# Nanobody variants against ribosomal RNA small subunit methyltransferase D

Our target was bacterial ribosomal RNA small subunit methyltransferase D.

Target sequence: MGKLRIIAGRWKRRTLRFPEGAGVRPTPDRVRETLFNWLAPRLPGARCLDLFAGSGALGFEAASRGASEVVLVEQSARLARWLRETASALGAEAVRVVQADALAWLQGFPAERYDIVFIDPPFARGELLEGACRRLHEGGWLAPGALVYLECAAPESALALPEGWRVPRSGKAGGVRYYLAAPSACG

Starting nanobody, numbered sequentially along the chain: QVQLVESGGGSVQAGGSLRLSCAASGSISSFKAVGWFRQAPGKEREGVAALSTRLGLTYYADSVKGRFTVSLDNAKNTVYLQMNSLKPEDTALYYCAASDSFYFSGIREEVYNYWGQGTQVTVSA

Backbone model:
Amino acid sequence: MGKLRIIAGRWKRRTLRFPEGAGVRPTPDRVRETLFNWLAPRLPGARCLDLFAGSGALGFEAASRGASEVVLVEQSARLARWLRETASALGAEAVRVVQADALAWLQGFPAERYDIVFIDPPFARGELLEGACRRLHEGGWLAPGALVYLECAAPESALALPEGWRVPRSGKAGGVRYYLAAPSACG
Amino acid sequence: QVQLVESGGGSVQAGGSLRLSCAASGSISSFKAVGWFRQAPGKEREGVAALSTRLGLTYYADSVKGRFTVSLDNAKNTVYLQMNSLKPEDTALYYCAASDSFYFSGIREEVYNYWGQGTQVTVSA
Repeated sequence: MGKLRIIAGRWKRRTLRFPEGAGVRPTPDRVRETLFNWLAPRLPGARCLDLFAGSGALGFEAASRGASEVVLVEQSARLARWLRETASALGAEAVRVVQADALAWLQGFPAERYDIVFIDPPFARGELLEGACRRLHEGGWLAPGALVYLECAAPESALALPEGWRVPRSGKAGGVRYYLAAPSACG
Repeated sequence: QVQLVESGGGSVQAGGSLRLSCAASGSISSFKAVGWFRQAPGKEREGVAALSTRLGLTYYADSVKGRFTVSLDNAKNTVYLQMNSLKPEDTALYYCAASDSFYFSGIREEVYNYWGQGTQVTVSA
């Protein structure tokens, strides 16, 4: 069992234990602190989508800090079950778990647009990330002023982001780069 | 208890038009999506068109794209399917369906919880 610590909010310092060996690597605490400091003005009441939920590190942190709705998309049946059980144990009524392949699921349309989207695909590789961004952009998934978190190895200049997307914030930790993209200039 | 009732089916020659209606006993805008499915004899039921009730986003199966239009009239609590340029392969029993799923993925049959009994559309060559 791996460990995940919620940093702030309703479940501050709560340790969650997730199944190891499912290819799960939670975003490091330092990166999550930086990201959620950037998101702080937007997070209360936000609708959030965690497209490659894994351990739920990003989605549960968002819910802990006041997101009104958090959808966790996870392809692994074992991880999806664990995510549901964990949400139940926390009393996290804002969290919903969808077992699905993220890119296939994005071919539909949402019930509501999302304010914040996390894209942290397994192995931090760009094909899944670029596909997800394109489908979010074209499929009507993003609310006005939405922010999209991207975690990958590629430098910003190599990202194939949809037209009009800007990257106001970025960082690097170890061999991994992370970006906060803004699909709309108004936000 | 929500009930959906389809109407407007019938027989028409190829190239013709029909408009299907689906009346809901409860407020149709309280659902997240409404849609139309069809089942031809000997085939599986398939999604035809769907509409997000809040966002106005639509889905159409490739076989009907450009010919069919789904719409919603909130004042009349009614969903419509306008079917133009009808072809014999459009012959089927057409169902109205609604979904209250908050995560919703368009025309996936498994997320639709409320179903009408169907109205027959027959298109002759």

All the structures and binding effects you will meet here were computed, and none was measured.

## Side chains of CDR2 and CDR3

We began with Ser101Asn, Tyr103Phe and Ser105Thr, and the resulting binder was predicted to be looser than its parent sequence, the starting design. In the parent's CDR3, Ser101 had grazed target Ala111, Tyr103 had rested against target Val98, and Ser105 had hydrogen-bonded to the backbone of target Trp105. The variant could not be placed reliably on the target, so these modest changes left no contacts to compare. We kept the parent.

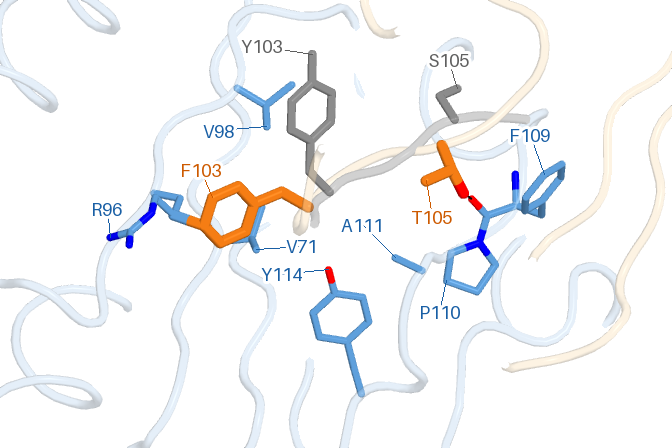
Tyr103Phe and Ser105Thr near target Val98, Phe109 and Ala111, with old side chains in gray, new ones in orange and target residues in blue. Only one of the repeated predictions is pictured each time, with dashes for its possible hydrogen bonds; the text follows the consensus of the predictions, so the two can differ.

Next we assessed Leu55Tyr with Tyr59Phe; the binder was predicted to fall far short of the parent sequence. In CDR2, Leu55 had lain against target Pro110, Glu112 and Arg113, and Tyr59 against target Phe109. No dependable complex emerged. A ring at 55 may have been too bulky, or the hydroxyl at 59 may have mattered, but the pair could not tell us which.

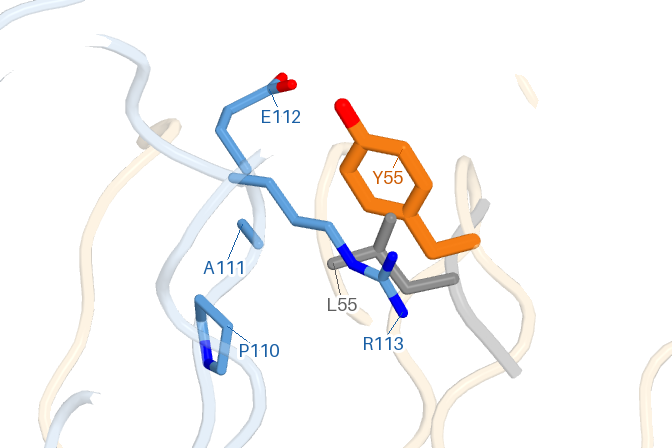
Leu55Tyr beside target Pro110, Glu112 and Arg113.

For Leu57Val, Thr58Val and Phe102Asp, the call was that predicted binding went sharply down. The binder's Leu57 had covered target Phe109 and Pro110, Thr58 had only brushed that phenylalanine, and Phe102 had leaned on target Glu69, Val71 and Arg96. The variant's placement was uncertain. Valine shortens the reach of 57, and aspartate would bring negative charge toward the target's Glu69, so either could have hurt.

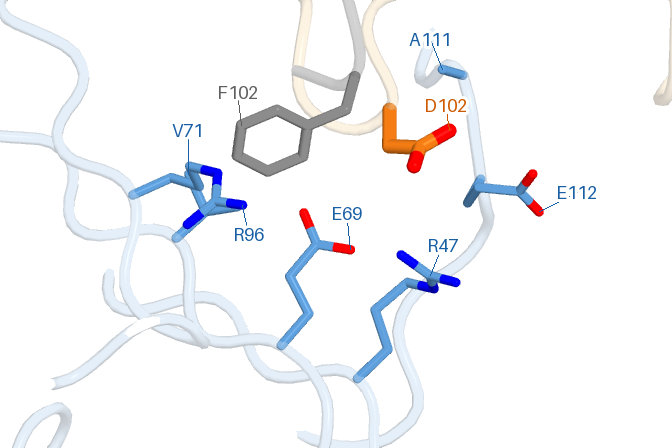
Phe102Asp among target Arg47, Glu69, Val71 and Arg96.

## CDR3 and the target's strands

Then it was Phe102Arg alone under evaluation, and the result was a tighter predicted binder than the parent sequence. Where phenylalanine had simply lain across target Glu69, Val71 and Arg96, arginine formed a salt bridge with Glu69. Pairing that charge apparently outweighed losing the aromatic contacts, along with the one between binder Leu55 and target Glu112. Arg102 was carried forward.

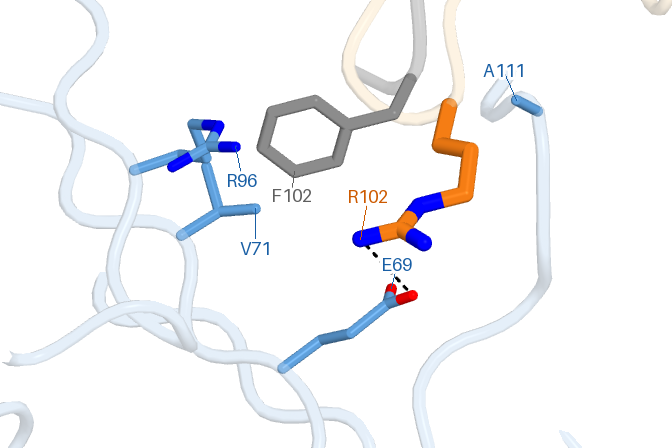
Phe102Arg with target Glu69, Val71 and Arg96.

We assessed Leu51Tyr, Ser101Thr and Arg102Gly together; the binder was expected to do much worse than the parent sequence. The binder's Leu51 and Ser101 had made only glancing contact with target Phe109 and Ala111, respectively. Glycine cannot supply the salt bridge to target Glu69, which makes it a natural suspect, but with three replacements and no trustworthy model we could not assign the blame.

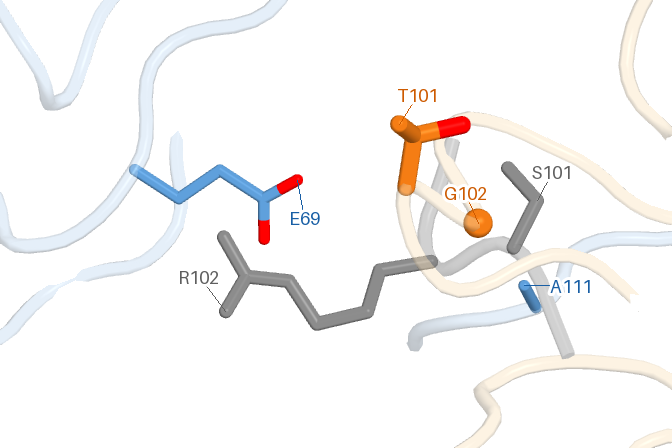
Arg102Gly and Ser101Thr near target Glu69 and Ala111.

The call for Tyr103Arg was a steep drop in predicted binding. In this parent, tyrosine sat against target Val71 and Arg96. Arginine kept those contacts but brought its positive charge close to that of Arg96, and repulsion was the likely cost. Notice that the side chain favored at binder position 102 was disfavored just one residue along.

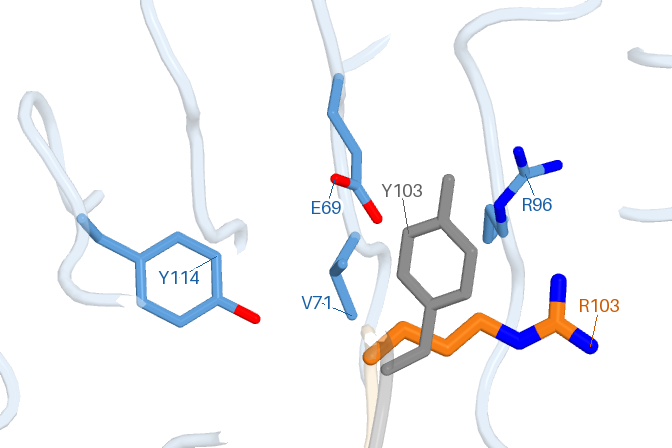
Tyr103Arg facing target Val71 and Arg96.

## Around the target's Phe109 to Arg113 loop

Now it was Lys32Tyr, Phe104Ala and Ile107His being evaluated, and the binder came out tighter than the parent sequence in the prediction. In CDR1, Tyr32 gave up lysine's salt bridge to target Glu112 and lay against Ala111 and Glu112 instead. In CDR3, Ala104 traded phenylalanine's contacts with target Phe109 and Ala111 for a backbone-to-backbone hydrogen bond with Ala111, perhaps because the smaller residue let the chains approach.

The binder's Ile107 had had no steady partner, whereas histidine hydrogen-bonded to the backbone of target Ala104 and nestled against target Trp105 and Gly108. Binder Tyr103, meanwhile, lost touch with target Val71. All three replacements went forward, with the credit belonging to the set.

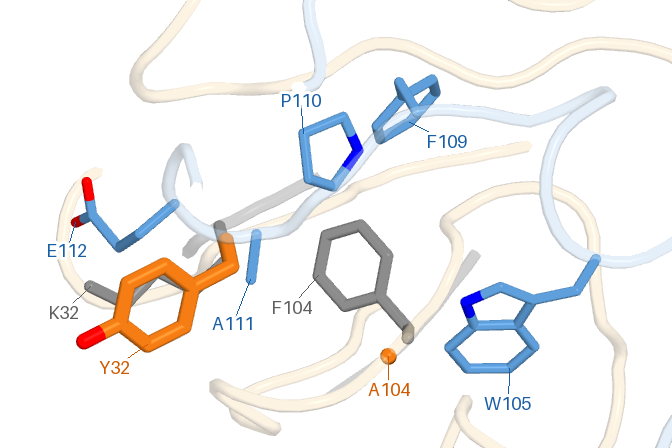
Phe104Ala and Lys32Tyr with target Phe109, Ala111 and Glu112.

We assessed Ser52Phe; the binder was predicted to underperform the parent sequence badly. This CDR2 serine had been tucked against target Phe109. You might expect two aromatic rings to get along, but the variant found no reliable position on the target, suggesting too little room for a second ring.

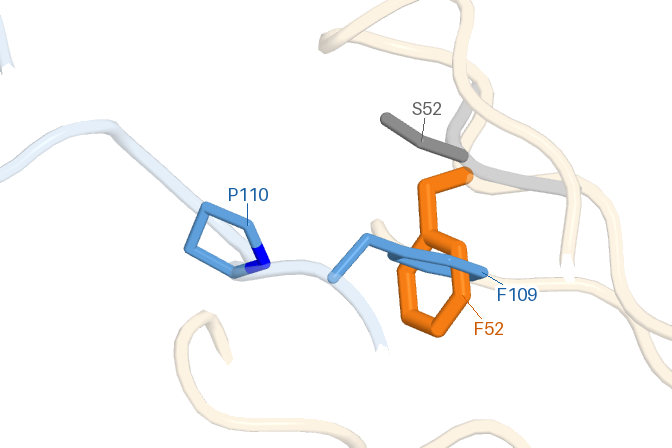
Ser52Phe, overlaid on the parent's pose, beside target Phe109 and Pro110.

For Arg54Lys with Arg102Tyr, the call was that predicted binding went down. Lys54 in CDR2 only skimmed target Ala111 and Glu112, where arginine had made a salt bridge to Glu112. Tyr102 kept a backbone hydrogen bond to target Arg47, escaped the like charge of that residue and lay against target Glu69 and Arg96, but it could not form the salt bridge to Glu69. Binder His107 gained contacts with target Gln107 and the Gly108 backbone, yet the lost charge pairs probably counted for more.

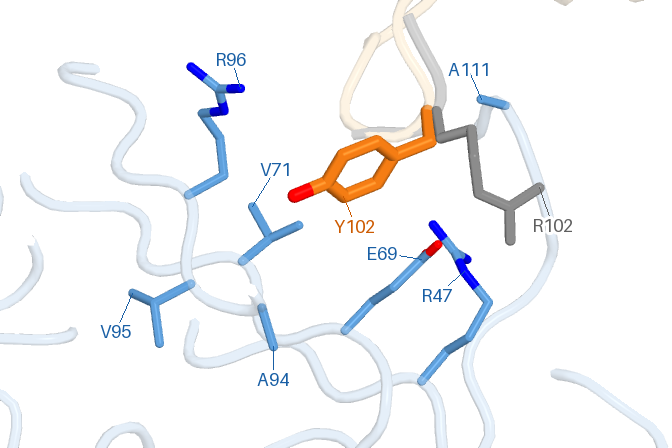
Arg102Tyr among target Arg47, Glu69, Val71 and Arg96.

It was Tyr32Asp that came next, and the resulting binder was predicted to be far looser than the parent sequence. Aspartate still reached target Ala111 but lost tyrosine's contact with Glu112. A short, negative side chain plausibly made a poor neighbor for that glutamate. Extra contacts from binder Arg54 and His107 did not compensate.

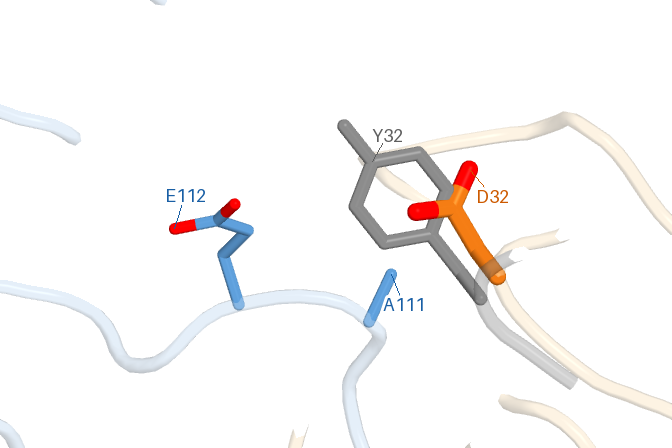
Tyr32Asp beside target Ala111 and Glu112.

We assessed Ser52Ile; the binder trailed the parent sequence by a wide predicted margin. As with phenylalanine here, there was no convincing complex to inspect. Isoleucine branches close to the backbone and has no side-chain hydrogen-bonding group, and either feature might have been awkward in serine's place against target Phe109.

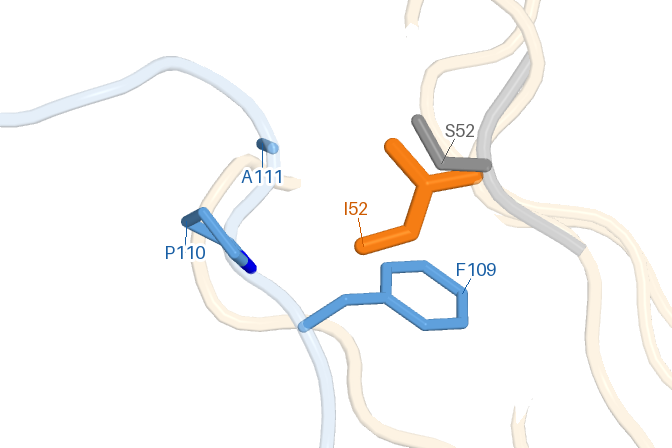
Ser52Ile, overlaid on the parent's pose, near target Phe109, Pro110 and Ala111.

The call for Leu55Ile was weaker predicted binding. Isoleucine kept leucine's contacts with target Glu112 and Arg113 and added Pro110. Elsewhere, binder Tyr103 regained target Val71, while binder Ser105 lost target Trp141. These exchanges did not clearly explain the decline, and leucine stayed.

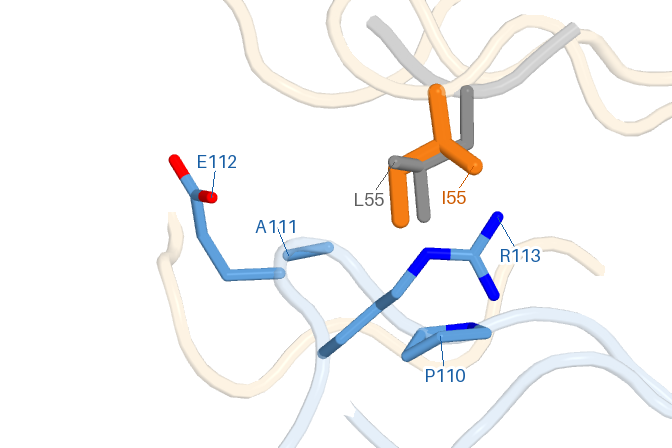
Leu55Ile against target Pro110, Glu112 and Arg113.

## The CDR2 and CDR3 faces together

Then it was the turn of Ser52Asn with Tyr103Thr, which gave a tighter predicted binder than the parent sequence. Asn52 stayed against target Phe109 and added hydrogen bonds to the backbone of Pro110 and Ala111, something the hydrophobic side chains tried there could not offer. Thr103 touched target Val71, Arg96 and Val98, where tyrosine in this parent had reached only Arg96.

The neighbors shifted too. Binder Leu57 picked up target Pro110, and binder Arg102 moved against target Arg96 despite their like charges, while binder Ser105 and Gly106 lost hydrogen bonds to the target's backbone. Both replacements were carried forward, though neither had been tested alone.

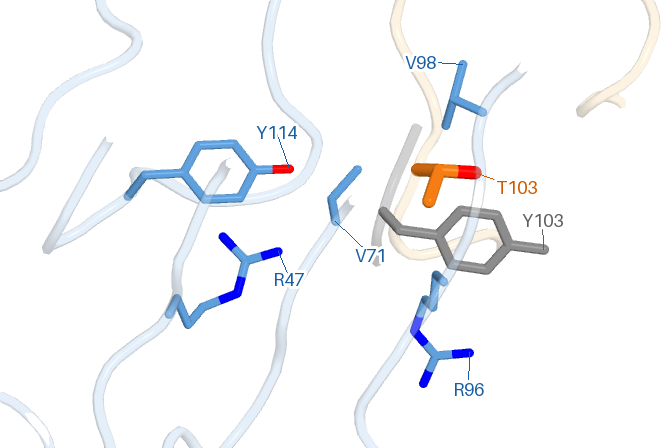
Tyr103Thr facing target Val71, Arg96 and Val98.

We assessed Leu57Glu with His107Trp; the binder was expected to perform far below the parent sequence. Glu57 made a salt bridge with target Arg113 but abandoned leucine's contacts with target Phe109, Pro110 and Gly140. Trp107 kept only target Gly108, losing Trp105 and the hydrogen bond to target Ala104. Binder Ser105 and Gly106 recovered their hydrogen bonds, but Arg54 lost its salt bridge to target Glu112. The new charge pair seemed poor payment for so much lost fit.

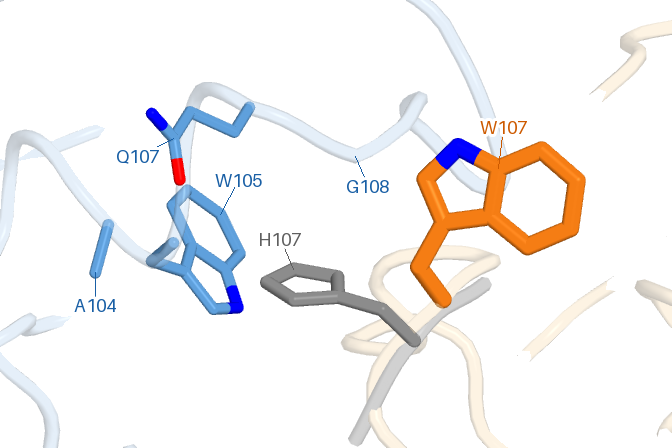
His107Trp with target Ala104, Trp105, Gln107 and Gly108.

For Leu51Phe, Leu55Phe and Arg102Asn, the call was a large fall in predicted binding. The binder's Leu51 had hardly met target Phe109, Leu55 had rested on target Glu112 and Arg113, and Arg102 had formed salt bridges with both Glu69 and Glu112. The variant's binding geometry remained unresolved. Losing that positive charge or crowding CDR2 with rings could each have been responsible.

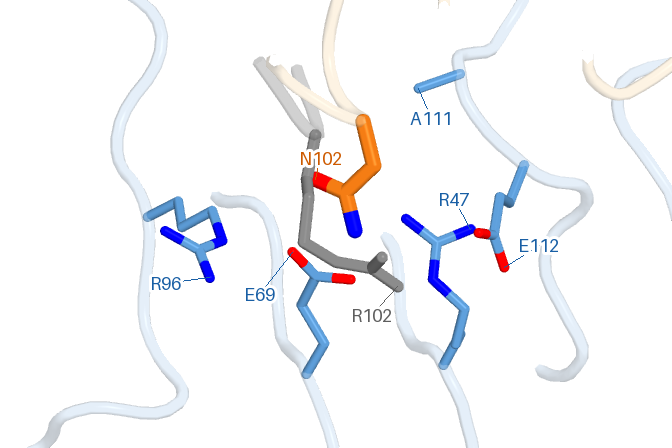
Arg102Asn, overlaid on the parent's pose, near target Arg47, Glu69, Arg96 and Glu112.

## What the predictions favored

The best design overall carried Lys32Tyr, Ser52Asn, Phe102Arg, Tyr103Thr, Phe104Ala and Ile107His. It was predicted to bind far better than the start, with a confidently modelled interface.

Final sequence: QVQLVESGGGSVQAGGSLRLSCAASGSISSFYAVGWFRQAPGKEREGVAALNTRLGLTYYADSVKGRFTVSLDNAKNTVYLQMNSLKPEDTALYYCAASDSRTASGHREEVYNYWGQGTQVTVSA

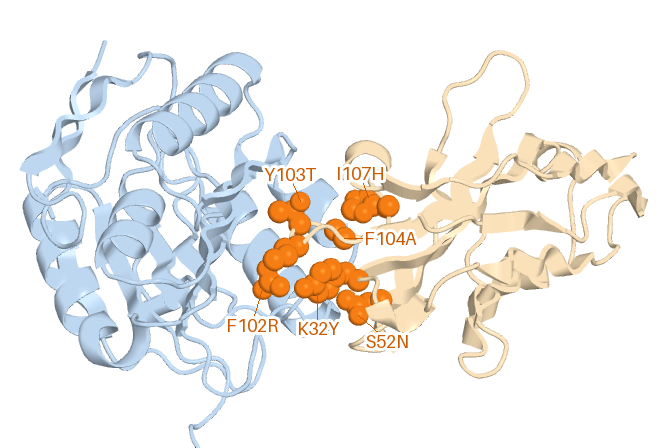
The final complex, with the target in pale blue, the binder in pale orange and side chains that differ from the start as orange spheres.

So what did this target want? The predictions favored a close wrap around its Phe109, supplied by binder Ala33, Ala50, Asn52, Leu57 and Tyr59, with Leu55 and Tyr32 covering the adjoining stretch from Ala111 to Arg113. They favored arginines at binder positions 54 and 102, facing the target's Glu112 and Glu69, and a compact, neutral threonine at 103 against its Val71, Arg96 and Val98.

The target's exposed backbone offered the other anchors. The binder's Asn52, Ala104, Ser105 and His107 all hydrogen-bonded to it, as did the unchanged Arg108, and Ser105, His107 and Arg108 also gathered around target Trp105. Several of these residues arrived in groups, so their individual worth remained uncertain.

The clearest things to avoid in the binder, each tested alone, were phenylalanine or isoleucine at 52, aspartate at 32, arginine at 103 and, less severely, isoleucine at 55. Rings at 51 or 55, replacing Leu57, tryptophan at 107 and giving up either arginine at 54 or 102 were disfavored only in combinations. Overall, the predictions favored well-placed positive charges and side chains that fitted closely enough to let hydrogen bonds reach the target's backbone.